# A minibinder against a putative pre-16S rRNA nuclease

A loop leucine on the target, a putative bacterial pre-16S rRNA nuclease, lay against both main helices of a 66-residue minibinder. The site continued along a short strand and onto a target helix bearing both nonpolar and charged side chains. All structures and binding outcomes described here came from computation, and none was measured.

Target sequence: MPAPGNRRAHGIHPRRSARLPGGPPGPSVRVLGVDFGLRHLGIAVSDETAMLATPLRVLRIASVREAPEAVTDAAEKAGAGSIVVGVPLGLEGEERRKEVRRVERFAHALRKRSGLEVFLVDESLSTREAGRQGHAQAAAVILQRWLDRPRTSKGAKA

Starting binder: MTPRERAEAAQAELAGRIQALVRRFLRDPRLLRAVRRANRDFLESFATGRFDAARFYRIVERIERN

The two are predicted to dock like this:
């Protein structure tokens, strides 16, 4: 009995399963890359074979509390099955440690909200330089480095 | 076209050609590694402000000849 009134256009739950009548229903190989910042989130996405990263966009946020929802929405729209976030693991002092803790808290919240695997990767010097002028490009560098790693070391702790 | 617009056009063309090489060499691990390395260097050149179109045209053309 179709609901007449309100919309349960609640297609939300839909379980993506209803998404692609002619498309493959399986889990996505696409990976989303994220350059996490306090006011900007750089977003990149891989192709469907998880071989190449491409910059996608920059999301503006009013506070870091908005980041998990914003990234979850981007991952859903891109059809990504997992997420990679850069972490400045080459620490130089307390301020750097504070940044690492912020990224770790973000990743935890992102896992809970998205239900996706979230991997943290070292983004050291090259991505720092990009962060000033190209957040989406920084995200793509982060993601491409992840995609280029040998499979046995992906997600492995250094 | 302005110099910026020419650089953006070259960037878009090179990105598309690199993507095509993934599909072409999907079952060749050696060539795929070369394509991915080219893409990483390509992306890093924009991140560092050191994009050199001539360099990347040469790299891409070399891979395409395989």
């Amino acid at each position: 009995m179709p609901a007449p009134g309100n919309r349960r256009a609640h297609g939300i739950h839909p379980r993506r399963s209803a998404r692609l009548p002619g498309g493959p229903p399986g889990p996505s190989v696409r990976v989303l890359g994220v350059d996490f910042g306090l006011r900007h989130l750089g977003i990149a996405v891989s192709d469907e074979t998880a071989m190449l990263a491409t910059p996608l966009r920059v999301l503006r946020i009013a506070s870091v509390r908005e980041a998990p929802e914003a990234v979850t929405d981007a991952a859903e729209k891109a059809g990504a099955g997992s997420i990679v976030v850069g972490v400045p693991l080459g620490l130089e002092g307390e301020e750097r440690r504070k940044e690492v803790r912020r990224v770790e808290r973000f990743a935890h919240a992102l896992r809970k909200r998205s239900g996706l695997e979230v991997f943290l990767v070292d983004e050291s010097l090259s991505t720092r330089e990009a962060g000033r002028q190209g957040h989406a490009q920084a995200a793509a560098v982060i993601l491409q480095r992840w995609l280029d790693r040998p499979r046995t070391s992906k997600g492995a702790k250094a | 076209m302005t110099p910026r617009e020419r650089a953006e056009a070259a960037q878009a063309e090179l990105a598309g050609r690199i993507q095509a090489l993934v599909r072409r060499f999907l079952r060749d691990p050696r060539l795929l590694r070369a394509v991915r390395r080219a893409n990483r260097d390509f992306l890093e050149s924009f991140a560092t402000g050191r994009f050199d179109a001539a360099r990347f045209y040469r790299i891409v053309e070399r891979i395409e000849r395989n």

Each mutant carried one substitution and was compared with the reference, meaning the best design up to that point.

## Helix 2 and the target's strand and helix

The first mutant had tyrosine in place of Leu43, a residue on binder helix 2 that rested against the target's Ala53, Pro55, Ala140 and Gln144. The substitution was predicted to be highly advantageous, and this mutant became the reference. Tyr43 retained only the Pro55 and Ala140 contacts, while binder Arg36 gained a hydrogen bond to the backbone of target Met51. The ring may have fitted better between strand and helix, subtly reseating the binder.

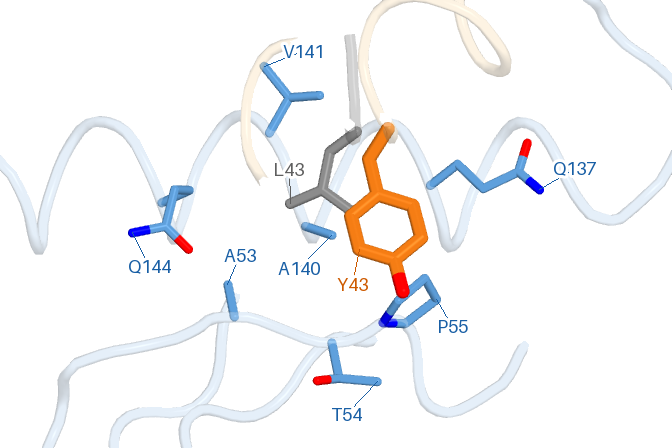
Tyrosine (orange) in place of Leu43 (gray), with target residues in blue, including Pro55 and Ala140. Each close-up shows one of several predicted models, with close polar atoms joined by dashes; the text counts only contacts that most of the models share.

Methionine was tried in place of Arg36, which formed a salt bridge from helix 2 to target Asp148 and hydrogen bonds to the backbones of Met51 and Leu147. This was predicted to be severely damaging. No reliable bound arrangement emerged, possibly because an uncharged side chain could not pair with Asp148.

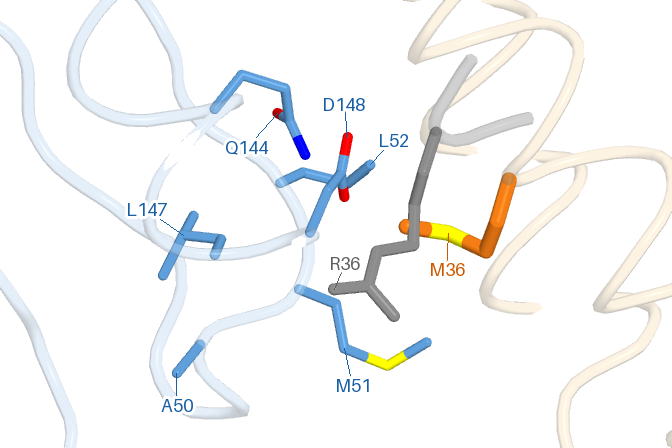
Methionine in place of Arg36, near target Met51, Leu147 and Asp148.

## Binder residues facing the target's loops

On binder helix 1, leucine went in place of Val22, which contacted target Leu52. It was predicted to be tolerated, and the reference kept valine. Leu22 reached Met51 as well as Leu52, but binder Gln19 lost its packing against Leu52, so the gain and loss may have cancelled.

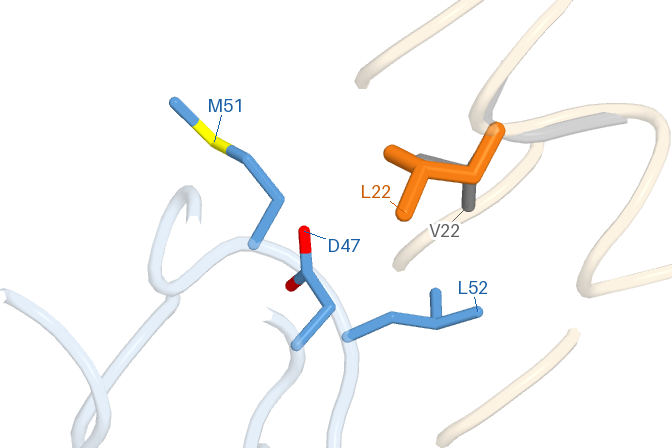
Leucine in place of Val22, beside target Asp47, Met51 and Leu52.

Another mutant carried leucine in place of Gly49, which sat in the loop after helix 2 and grazed target Ala130. The prediction was strongly damaging, and the binder could no longer be placed with confidence. So faint a contact explained little, but the loop may have needed glycine's small size or unusual backbone freedom.

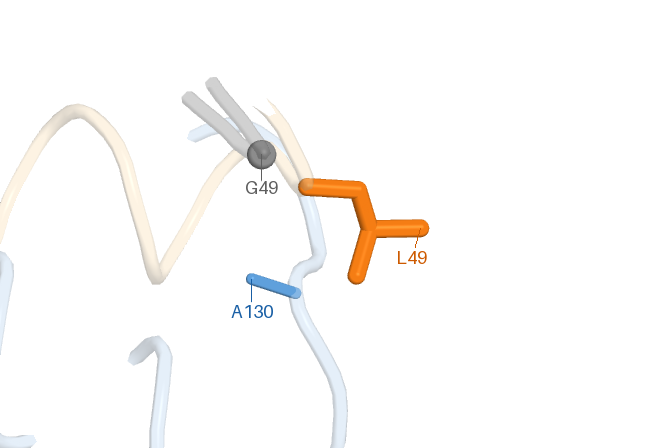
Leucine in place of Gly49 near target Ala130, with the mutant laid onto the reference pose.

## Polar side chains along helix 2

Lysine in place of Glu44 reversed the charge of a binder residue that formed a salt bridge with target Arg145. It was predicted to be very damaging. Lys44 found no stable partner, and binder Arg40 lost its packing against Arg145. Repulsion between the lysine and that target arginine was a likely cause.

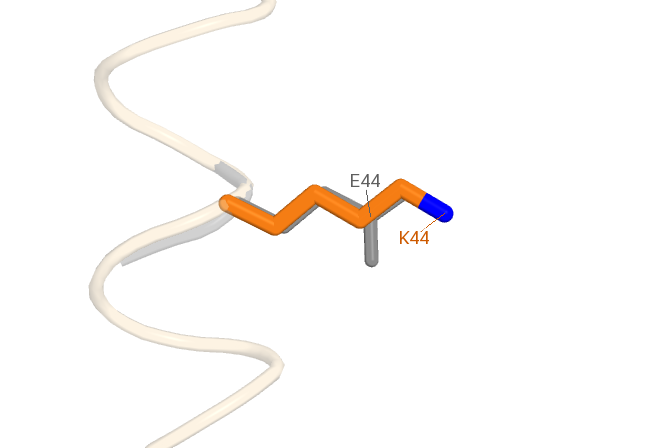
Lysine in place of Glu44, with the old binder laid onto the new pose and no target residue close enough to draw.

One helical turn away, asparagine went in place of Arg40, which lay along target Gln144 and Arg145 and paired with Asp148. A heavily damaging effect was predicted. Asn40 only brushed Val141, Gln144 and Arg145, and binder Arg36 lost its hydrogen bond to the Leu147 backbone. Asparagine was probably too short to cover this face of the target helix.

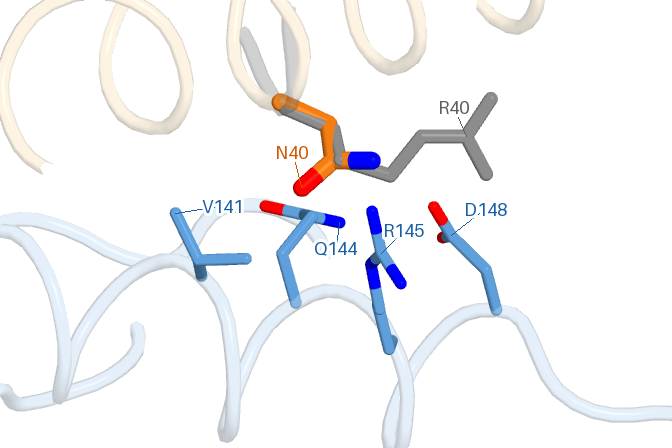
Asparagine in place of Arg40, facing target Val141, Gln144, Arg145 and Asp148.

At the end of helix 2, lysine was put in place of Thr48, which had no persistent contact with the target. The substitution was predicted to be neutral and was not kept. Lys48 skimmed target Leu125 and Ala130, apparently too lightly to matter.

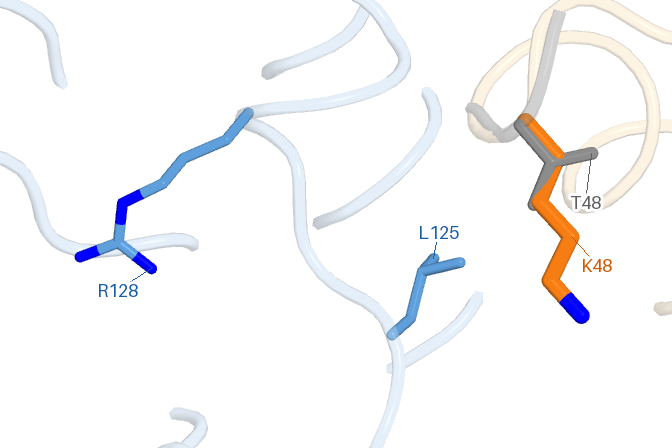
Lysine in place of Thr48, with target Leu125 and Arg128.

## Nonpolar contacts at opposite ends of the site

Back on helix 1, phenylalanine was tried in place of Val22, whose packing partner was target Leu52. This mutant was predicted to be advantageous and became the reference. Phe22 spanned target Asp47, Met51 and Leu52, although binder Ile18 and Gln19 no longer packed against Leu52. The broad ring seemed to cover more of the loop than valine or leucine could.

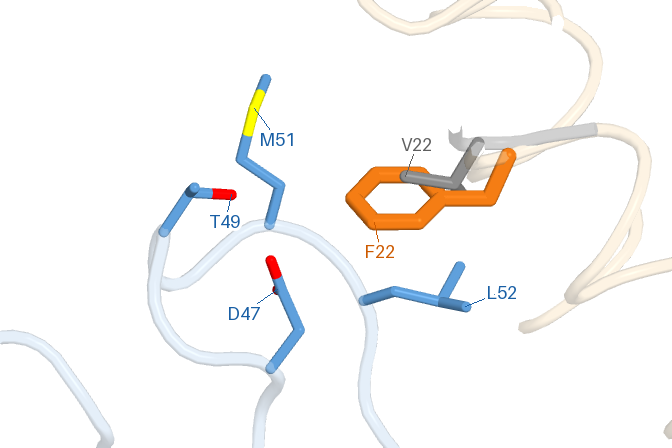
Phenylalanine in place of Val22, beside target Asp47, Thr49, Met51 and Leu52.

Isoleucine then went in place of Phe46, which leaned on target Gln137 from late in helix 2. The prediction was advantageous, so Ile46 joined Phe22 and Tyr43 in the reference. It touched the same glutamine, leaving the gain unexplained by contacts alone. A compact, branched side chain may simply have fitted more comfortably.

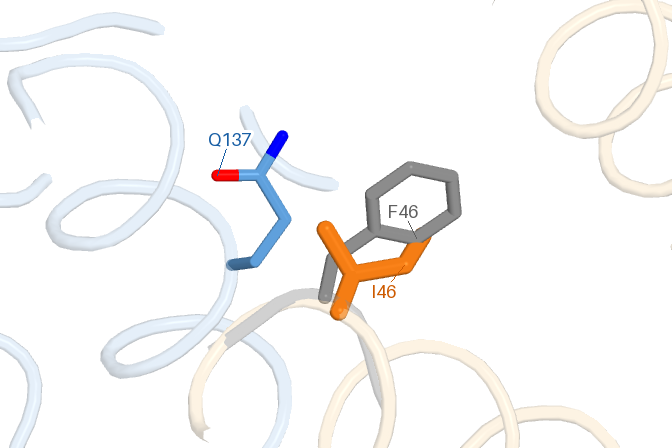
Isoleucine in place of Phe46, next to target Gln137.

## The middle of helix 2

Aspartate in place of Glu44 shortened a binder side chain that by now rested on target Leu125 and Val141. It was predicted to be tolerated, and glutamate stayed. Asp44 made only glancing contact with Val141, suggesting that close packing at this position contributed little.

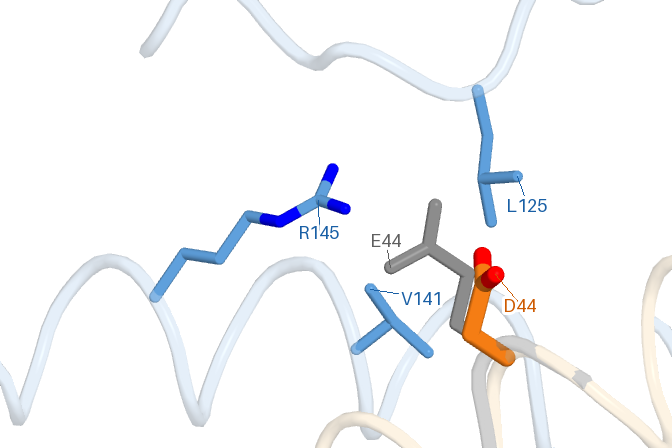
Aspartate in place of Glu44, near target Leu125, Val141 and Arg145.

Leucine in place of Tyr43 restored the starting residue where the ring now met target Pro55, Gln137 and Ala140. The reversal was predicted to be damaging. Leu43 held on to Pro55 and Ala140 but did not reach Gln137, consistent with a space better filled by an aromatic ring.

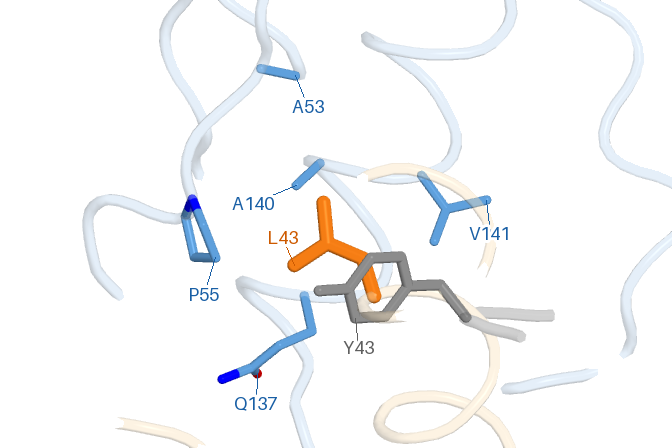
Leucine in place of Tyr43, among target Pro55, Gln137 and Ala140.

Tryptophan in place of Tyr43 presented a larger ring to the same three target residues. This was predicted to be tolerated, with no advantage, so tyrosine remained. Trp43 preserved all three contacts, which implied that aromatic bulk mattered more than the tyrosine hydroxyl.

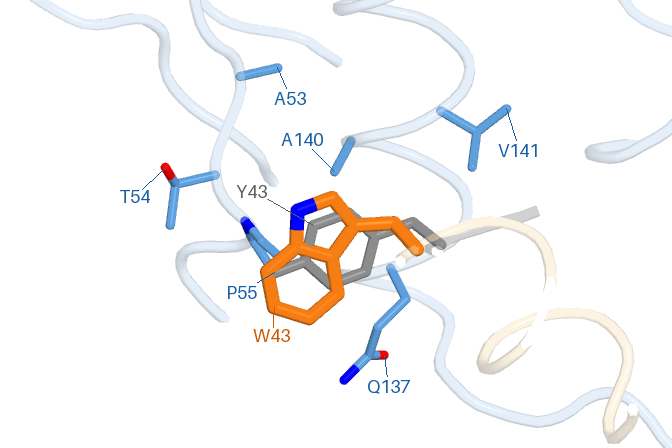
Tryptophan in place of Tyr43, with target Pro55, Gln137 and Ala140.

## Around target Leu52

Tyrosine was placed on helix 2 in place of Asn39, which touched target Leu52 and hydrogen-bonded to both Gln144 and the Ala53 backbone. The predicted effect was severely damaging. Tyr39 kept the Ala53 bond but merely packed against Gln144, and binder Arg36 lost its backbone hydrogen bonds to Met51 and Leu147. The bulky ring probably disturbed a spot where a small amide could bridge the target's strand and helix.

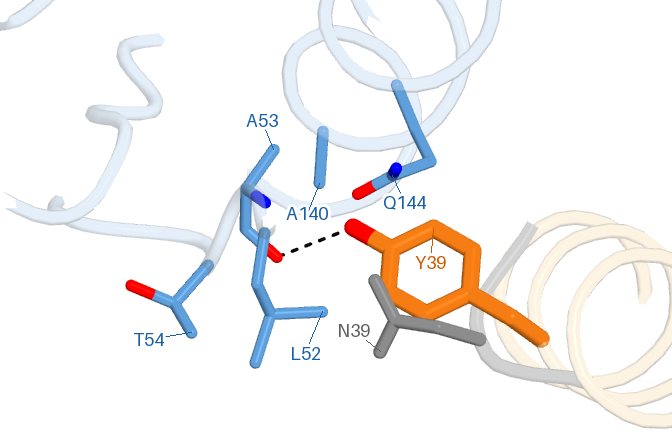
Tyrosine in place of Asn39, near target Leu52, Ala53 and Gln144.

A turn earlier on that binder helix, tyrosine went in place of Val35, which only just reached target Leu52. It was predicted to be highly damaging. With no dependable model of the complex, the cause stayed uncertain, though the ring may have crowded Leu52 or the binder's own core.

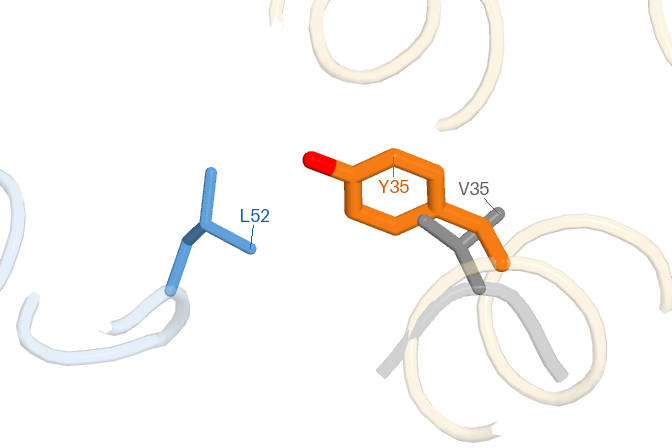
Tyrosine in place of Val35, beside target Leu52.

Valine in place of Gln19 altered a helix 1 residue in light contact with target Leu52 and Thr54. The prediction was neutral, leaving the reference unchanged. Val19 grazed only Leu52, and the position appeared peripheral with either side chain.

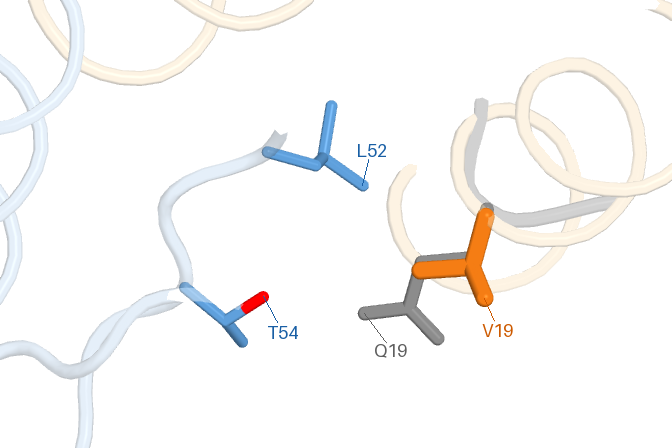
Valine in place of Gln19, with target Leu52 and Thr54.

## Opposite target Arg145 and Asp148

Methionine in place of Glu44 removed the charge from the binder residue lying against target Leu125 and Val141. This was predicted to be tolerated and was not carried forward. Met44 kept both contacts. Taken with the aspartate and lysine mutants, it suggested that avoiding a positive charge here mattered more than supplying a negative one.

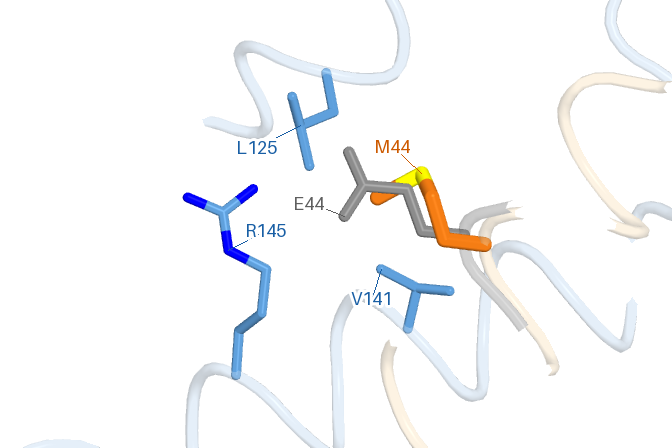
Methionine in place of Glu44, facing target Leu125, Val141 and Arg145.

Tyrosine was tried in place of binder Arg40, which packed along target Gln144 and Arg145 and formed a salt bridge with Asp148, while sitting close to the like charge of Arg145. A neutral outcome was predicted, and arginine stayed. Tyr40 gave up the salt bridge but lay against Val141, Gln144 and Arg145. Unlike asparagine, it was apparently large enough to compensate through packing.

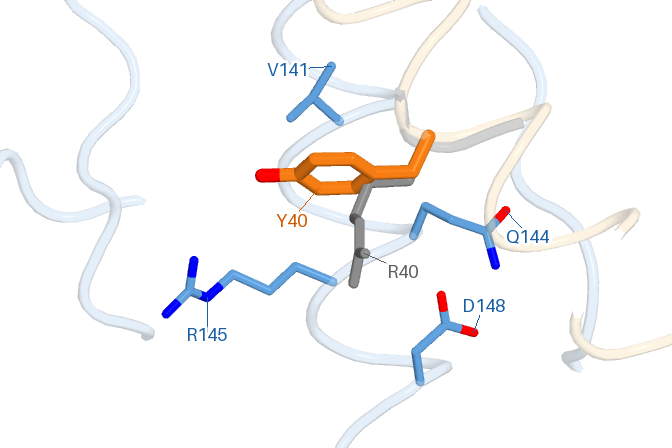
Tyrosine in place of Arg40, with target Val141, Gln144, Arg145 and Asp148.

Lysine went in place of Arg36, the binder residue that paired with target Asp148 and hydrogen-bonded to the Met51 and Leu147 backbones. It was predicted to be tolerated, without displacing the reference. Lys36 lost both hydrogen bonds yet kept the salt bridge and the packing against Met51. Set beside the methionine mutant, this pointed to positive charge as the main requirement.

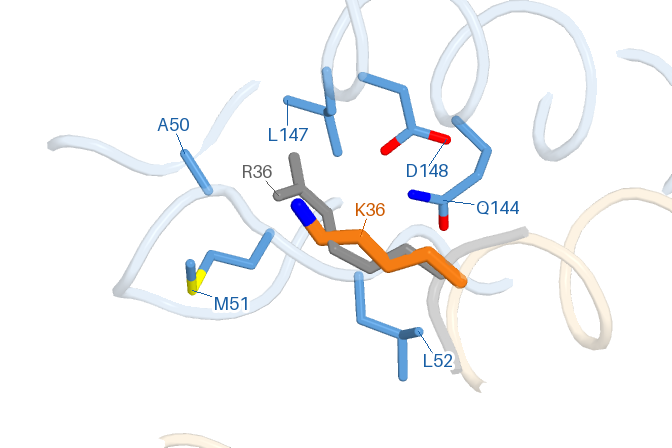
Lysine in place of Arg36, near target Met51, Leu147 and Asp148.

## The interface as a whole

The best design overall carried phenylalanine in place of Val22, tyrosine in place of Leu43 and isoleucine in place of Phe46. Together they were predicted to be highly advantageous relative to the start, and the interface was modelled with confidence.

Final binder: MTPRERAEAAQAELAGRIQALFRRFLRDPRLLRAVRRANRDFYESIATGRFDAARFYRIVERIERN

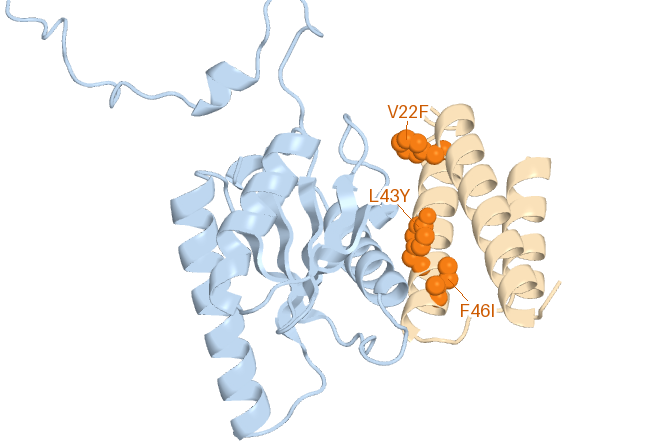
The final complex, with the target in pale blue, the binder in pale orange and side chains that differ from the start as orange spheres.

The predictions favored an interface carried mainly by binder helix 2, with phenylalanine at position 22 of helix 1 covering the target's Met51 and Leu52. Along helix 2, they favored a positive charge at 36 for target Asp148 and the small asparagine at 39 to link Ala53 and Gln144. Position 40 did best with a large side chain, arginine or tyrosine, along the target helix. Tyrosine or tryptophan suited position 43, against target Pro55, Gln137 and Ala140, and isoleucine was preferred to phenylalanine at 46.

Binder positions 19 and 48 accepted the one substitution tried at each, and 44 accepted either acidic residue or methionine. The predictions argued against a positive charge at 44, loss of the charge at 36, a short side chain at 40, and added bulk at Val35, Asn39 or Gly49.